A binder for this site on NrdR, a transcriptional repressor from Coxiella burnetii, faces a surface of mixed chemistry. Several helices present aliphatic and aromatic side chains among lysines, arginines and glutamates. The problem is to cover nonpolar surface while leaving each polar group a partner or access to water.

The target sequence is: MYCPFCNAEDTKVIDSRLVEEGTQVRRRRECLKCQERFTTFETAELNLPRIIKRDGRRSAFDEEKLRAGLLKALEKRPISTEQIETAVQRIIHKLRARGECEVSSQWLGELVMDELRALDEVAYVRFASVYRSFQDINAFRDEIRRLQKQQKKSHDK

The starting design is a helical minibinder of 64 residues: SREARARRFIVMYLQMVEEEAARRRRELGGEDAEEEEREIQRQLDFARLVVEDKDGDDVLYRNL

Predicted complex (target, then binder):
């Protein structure tokens, strides 16, 4: 690591400590050239993947677009902004935990489907109608029936 | 378009639920009639909500 005072290439670590409840490493460094001392902090960098759009181009993940879309889809539903924010943060967590530099928009859409299924059945079915490529109306109806049976089981426990 | 196709499916679904409700109501009678009517109405209300305000879900889809 370069010295911030004289730009010498060689600095040495003279002390290391875990700080901020173990989430950061605090280091004291000394420049081998000018003998100045300084402190550095190391923390985890959790990068969000790029999204491979349906047309094949790549774009940065846009949290604000996701949030705006969910807010709009749930606008007239009995779902609080706190519930929507929690869903957004769970999606972001799963994007980070996957650990890939790129993910498809289709995979992201599956995460959105999962969150909507838990939040509101009406919003889930509405979004499924545009997101899924149902072959016929009977396939669509069968999906709704499966959803209502599954949600009834979860609610009853 | 994808959005137009989805709206047609939603409308067809509502029609199916309405037709089934009419058929079930013609068969009402006996000891379960009150609970059956509540379930019929619940399914109709659900399907009608699905048809309403579809535009928000198209925005969500486009934002992915």

Every structure and change in binding described here is a computed prediction, not a measurement. Each mutant is built from and compared with the parent, the best design so far. Swaps are always in the binder, and target residues are labelled as such.

## Mutant 1

The swaps are R5→M, Q43→Y and L49→V. R5 hydrogen-bonds to the backbone of target F134, Q43 grazes target Q148, and L49 rests on target V122 while its backbone bonds to target R126. Were the binder to take on these swaps, the predicted result would be a large loss of binding. No reliable bound arrangement emerges, so contacts cannot explain the loss.

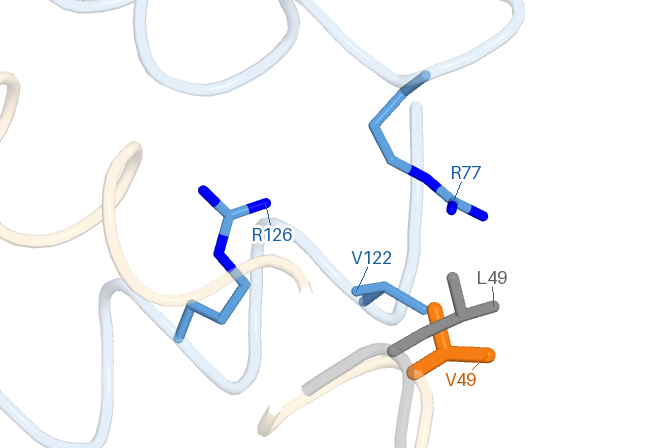
L49→V is shown near target R77, V122 and R126, with the old side chain gray, the new one orange and target residues blue. These views use one predicted model apiece and draw its polar contacts as dashes; a bond that most other predictions lack is treated as absent in the text.

## Mutant 2

R5→Q, V50→Q and D53→Q introduce three glutamines. R5 bonds to the backbone of target F134, V50 lies against target V122 and V125, and D53 forms a salt bridge with target K76. Under these swaps, predicted binding is far worse. The complex cannot be modelled with confidence, though an amide facing two valines is a plausible liability.

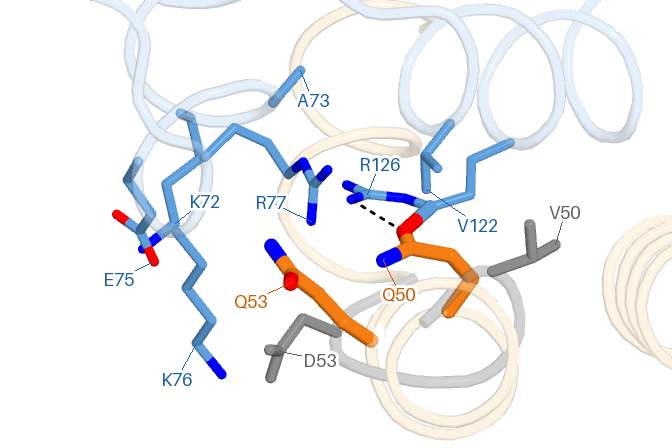
V50→Q and D53→Q are shown with target K76, V122 and R126.

## Mutant 3

K54→F, D57→G and V59→Y all fall in helix 3. K54 bonds to the backbone of target R126, D57 lies against target R126 and F127, and V59 touches target K72. The binder bearing these swaps is predicted to stick better than the parent, and replaces it.

F54 meets target V130, G57 makes little contact, and Y59 spreads across target A68, G69 and K72. The rings may help by covering more nonpolar surface, but no swap can be credited alone.

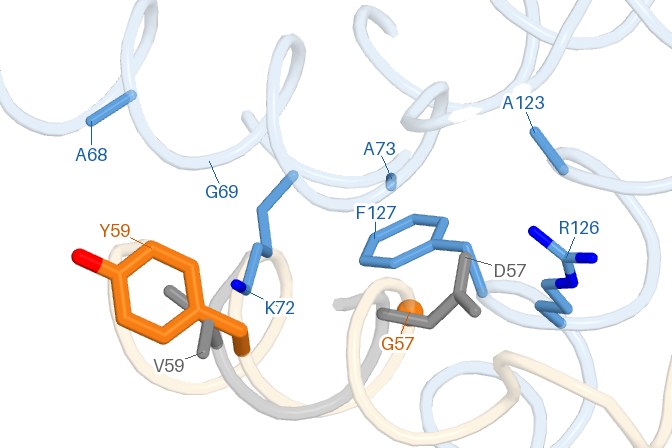
D57→G and V59→Y are shown with target A68, G69, K72, R126 and F127.

## Mutant 4

This mutant combines R2→I, D58→V and Y59→D. R2 hydrogen-bonds to target S133 and the backbone of target V130 and Y131, D58 grazes target V130, and Y59 covers target A68, G69 and K72. What the swaps produce is weaker predicted binding.

I2 touches target V130 without hydrogen bonds, and V58 remains peripheral. D59 gains a salt bridge to target K72 but uncovers target A68 and G69. The charge pair apparently cannot repay these losses.

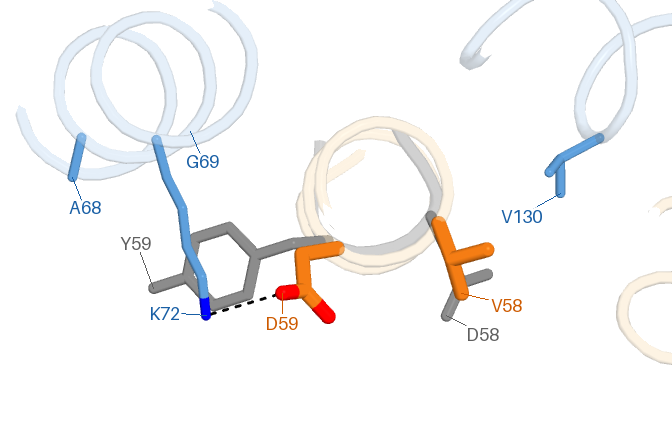
Y59→D and D58→V are shown with target A68, G69, K72 and V130.

## Mutant 5

The swaps are F9→V, M16→Q and V50→W. F9 contacts target F134 through I137 and F140, M16 lies on target I137 and R141, and V50 on target V122 and V125. Bearing these swaps, the binder is expected to bind far less strongly.

V9 reaches only target D136 and F140, Q16 hydrogen-bonds to target R141, and W50 extends to target F140 and I144. Binder Y13 loses target I144, so the tryptophan may crowd helix 1 while the valine leaves it underpacked.

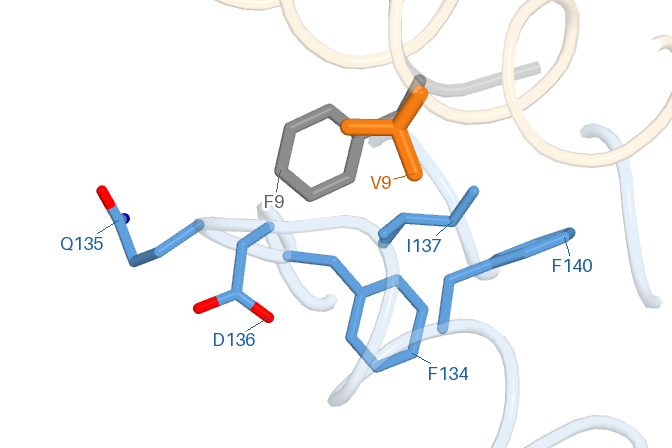
F9→V is shown with target F134, Q135, D136, I137 and F140.

## Mutant 6

R5→Q and A6→L alter neighbors in helix 1. R5 bonds to the backbone of target F134 and Q135, and A6 sits against target S129 and V130. In the prediction, the pair leaves the binder binding less tightly.

Q5 has no lasting contact, L6 touches only target V130, and binder R2 loses its bonds to the target backbone. Either leucine's bulk or the missing arginine could loosen this end of the helix.

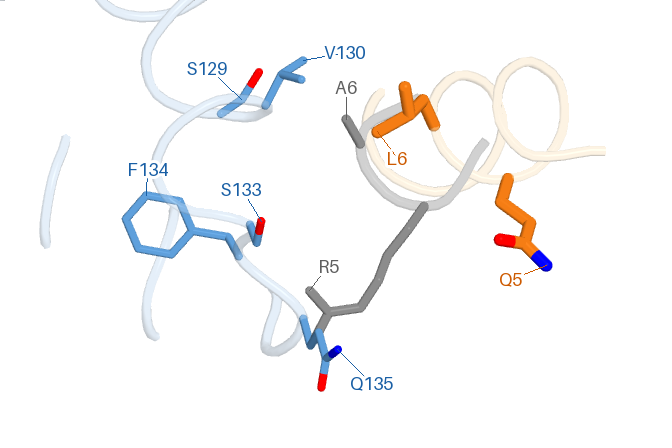
A6→L and R5→Q are shown with target S129, V130, F134 and Q135.

## Mutant 7

V50→L and G57→A each add one carbon. V50 contacts target V122 and V125, while G57 skims target A73, R126 and F127. Were the binder to take on both, the result would be a slight improvement in predicted binding. This mutant becomes the parent.

L50 keeps the same valine partners, and A57 settles against target R126 and F127. Slightly fuller nonpolar packing is the likely reason.

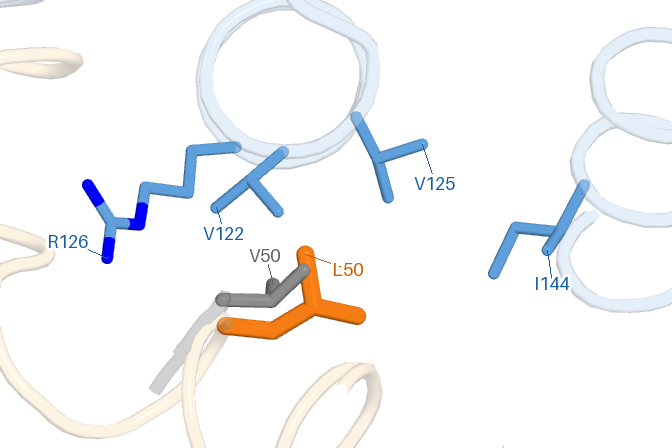
V50→L is shown with target V122, V125, R126 and I144.

## Mutant 8

The swaps are F54→Q, N63→W and L64→N. F54 lies on target R126 and V130, N63 bonds to the backbone of target K65, and L64 nestles among target L108, V112 and F127. Under these swaps, computed binding is worse.

Q54 makes little contact, W63 spreads over target F61, K65, L66 and L108, and N64 turns to target S105. Binder L60 also loses target L70 and V112. The new ring seems not to compensate for making two hydrophobic positions polar.

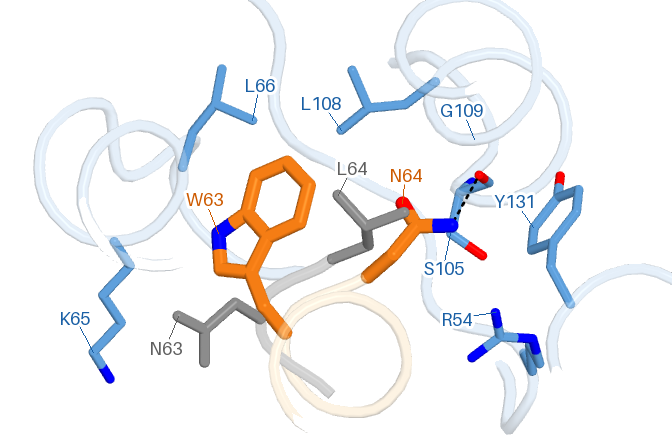
L64→N and N63→W are shown with target K65, L66, S105 and L108.

## Mutant 9

Here R2→A and A6→Y accompany F46→K. R2 bonds to the backbone of target V130, A6 touches target S129 and V130, and F46 covers target E121, V122, V125 and I144. The binder bearing them is predicted to stick far worse than the parent.

Its placement on the target is too uncertain to interpret. Crowding at position 6, a lost hydrogen bond and a charge in a largely nonpolar patch are all possible causes.

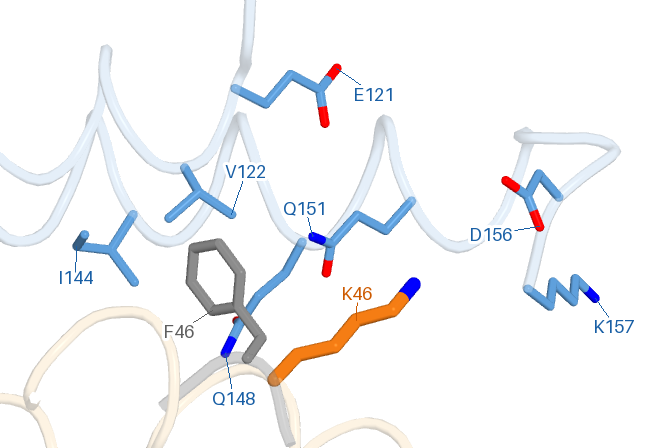
F46→K is shown with target E121, V122 and I144.

## Mutant 10

F46→Y and N63→Y introduce two tyrosines. F46 occupies the patch around target V125, and N63 lies against target K65 and bonds to its backbone. What the pair produces is much weaker modelled binding.

Y46 hydrogen-bonds to target E121 but leaves target V125. Y63 contacts target D62, K65 and L66, while binder L60 loses target L70 and A73. The hydroxyl may pull ring 46 out of position, and bulk at 63 may displace helix 3.

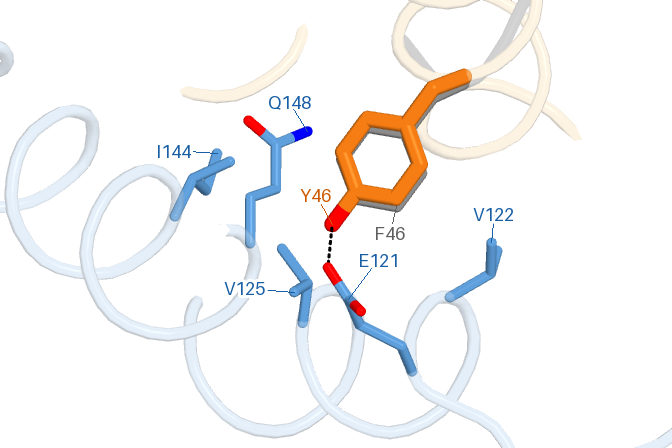
F46→Y is shown with target E121, V122, V125 and I144.

## Mutant 11

The swaps are L49→A and D53→N. L49 touches target V122 and bonds through its backbone to target R126, while D53 rests on target K76. Bearing both, the binder is predicted to bind with about unchanged strength, and the parent is kept.

A49 preserves both interactions, and N53 bonds to the backbone of target K72. Unless the two effects cancel, neither leucine's length nor aspartate's charge matters much here.

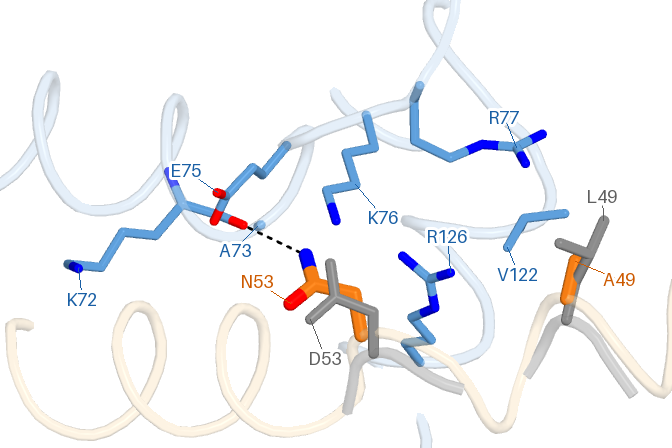
L49→A and D53→N are shown with target K72, K76, V122 and R126.

## Mutant 12

This mutant carries I10→W, A57→K and Y61→W. I10 contacts target S129 and F140, and A57 target R126 and F127. Y61 hydrogen-bonds to target R54 and lies against target F127, V130 and Y131. The swaps are expected to leave the binder binding far less tightly.

W10 contacts target R126, S129 and F140, but K57 finds no stable partner and W61 keeps only target V130. These larger residues probably spoil the fit of helix 3.

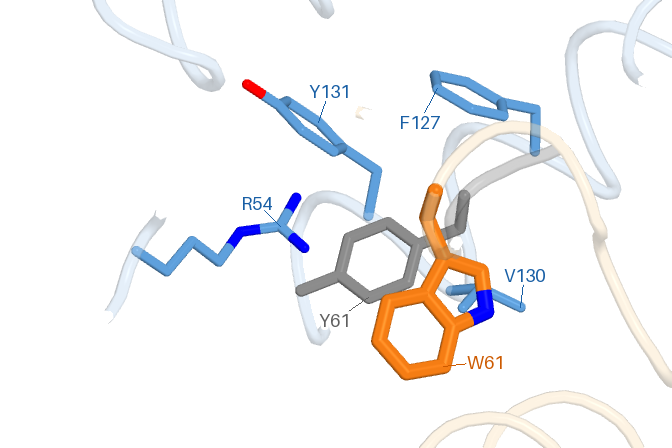
Y61→W is shown with target R54, F127, V130 and Y131.

## Mutant 13

The swaps are M16→T, A57→F and L64→S. M16 touches target I137 and R141, A57 target R126 and F127, and L64 target L108, V112 and F127. Were the binder to adopt them, the predicted result would be a loss of binding.

F57 adds target A73 and A123, but T16 gives up target I137, and S64 target L108 and F127. The short polar side chains likely forfeit more useful packing than the ring supplies.

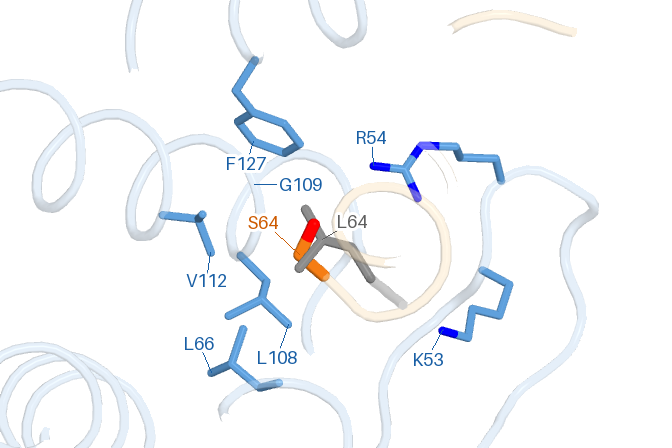
L64→S is shown with target R54, L108, V112 and F127.

## Mutant 14

R5→L is paired with L64→Q. R5 bonds to the backbone of target F134, and L64 sits among target L108, V112 and F127. Under this pair, modelled binding is far worse.

L5 makes no persistent contact, and Q64 retains only target L108. Like asparagine and serine, glutamine seems ill suited to this hydrophobic cluster, though removing R5 may contribute.

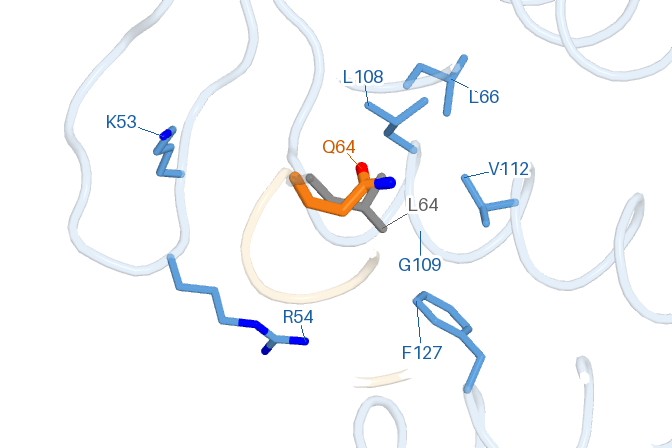
L64→Q is shown with target K53, L108, V112 and F127.

## Mutant 15

The swaps are F9→L, D53→N and F54→L. F9 contacts target F134, D136 and I137, D53 target K76, and F54 target R126 and V130. The binder bearing them is predicted to stick slightly better than the parent, and takes its place.

L9 fits among target S129, F134, I137 and F140, N53 bonds to the backbone of target K72 and A73, and L54 keeps target R126. The leucine's fit and the amide's bonds may narrowly outweigh losses that include the hydrogen bond from binder R5.

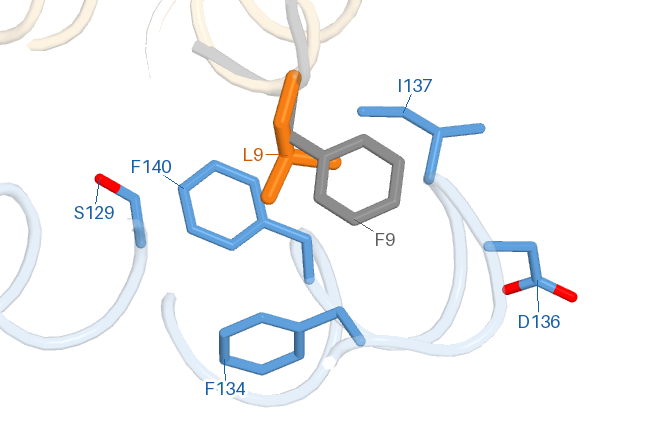
F9→L is shown with target S129, F134, D136, I137 and F140.

## Mutant 16

L49→F comes with two reversions, L54→F and A57→G. The side chain of L49 touches target V122, while L54 and A57 both rest on target R126. What these swaps produce is much weaker predicted binding.

F49 adds target R77, but F54 and G57 only skim the surface, and binder F46 loses target V125. Since F54 and G57 appeared together in an earlier parent, bulk at 49 is a reasonable suspect, although their surroundings have also changed.

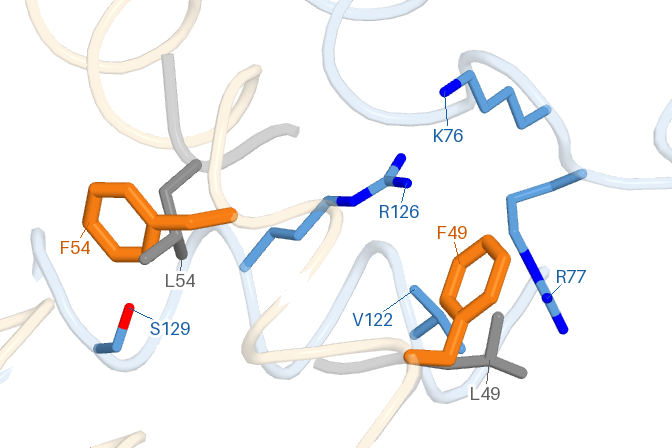
L49→F and L54→F are shown with target R77, V122, R126 and S129.

## Mutant 17

The swaps are F46→Y and L54→N. F46 covers target E121, V122, V125 and I144, and L54 lies on target R126. Bearing both, the binder is expected to bind less strongly.

Y46 again trades target V125 for a hydrogen bond to target E121, while N54 leaves target R126 for the backbone of target A73. The new polar bonds appear to be worth less than the packing they replace.

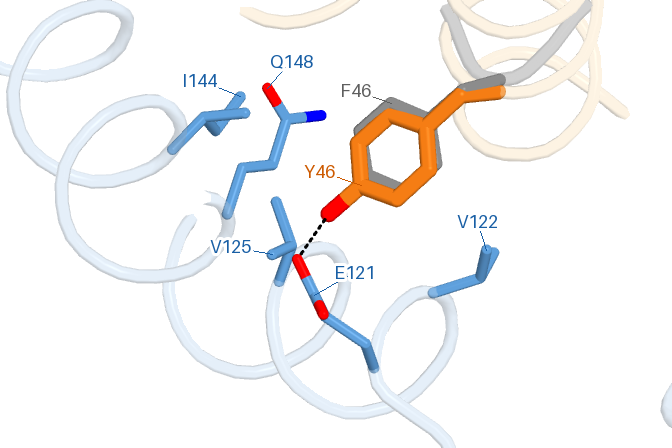
F46→Y is shown beside target E121, V122, V125, I144 and Q148.

## What the target asks of a binder

The best design is mutant 15, predicted to bind far better than the start. It carries F9→L, V50→L, D53→N, K54→L, D57→A and V59→Y.

Its sequence is: SREARARRLIVMYLQMVEEEAARRRRELGGEDAEEEEREIQRQLDFARLLVENLDGADYLYRNL

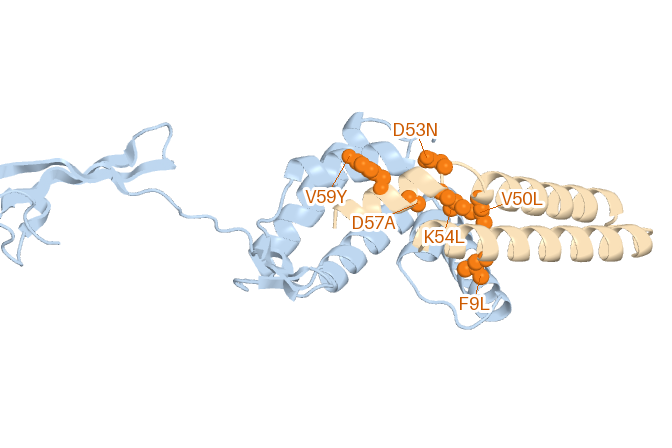
The whole complex is shown with the target pale blue, the binder pale orange and side chains that differ from the start as orange spheres.

Because swaps always come in groups, preferences at single positions are inferences. The predictions favor hydrophobic contact from all three binder helices. In helix 1, L9, I10, M12, Y13 and M16 cover the region around target I137 and F140, with a small residue at 6 and arginine at 2 to bond to the target backbone. Arginine at 5 also seems worth keeping, although the best design's contacts do not explain why. In helix 2, phenylalanine at 46 and leucine at 50 suit target V122 and V125, and asparagine at 53 in the following loop reaches the target backbone.

In helix 3 and the tail, the predictions favor a nonpolar residue at 54 and alanine at 57 against target R126, tyrosines at 59 and 61, and leucines at 60 and 64 around target F127. They disfavor polar side chains at 46, 50 and 64, even tyrosine at 46, and added aromatic bulk at 6, 10, 49, 50, 61 and 63. At this site, a new hydrogen bond or salt bridge is seldom predicted to repay lost hydrophobic packing.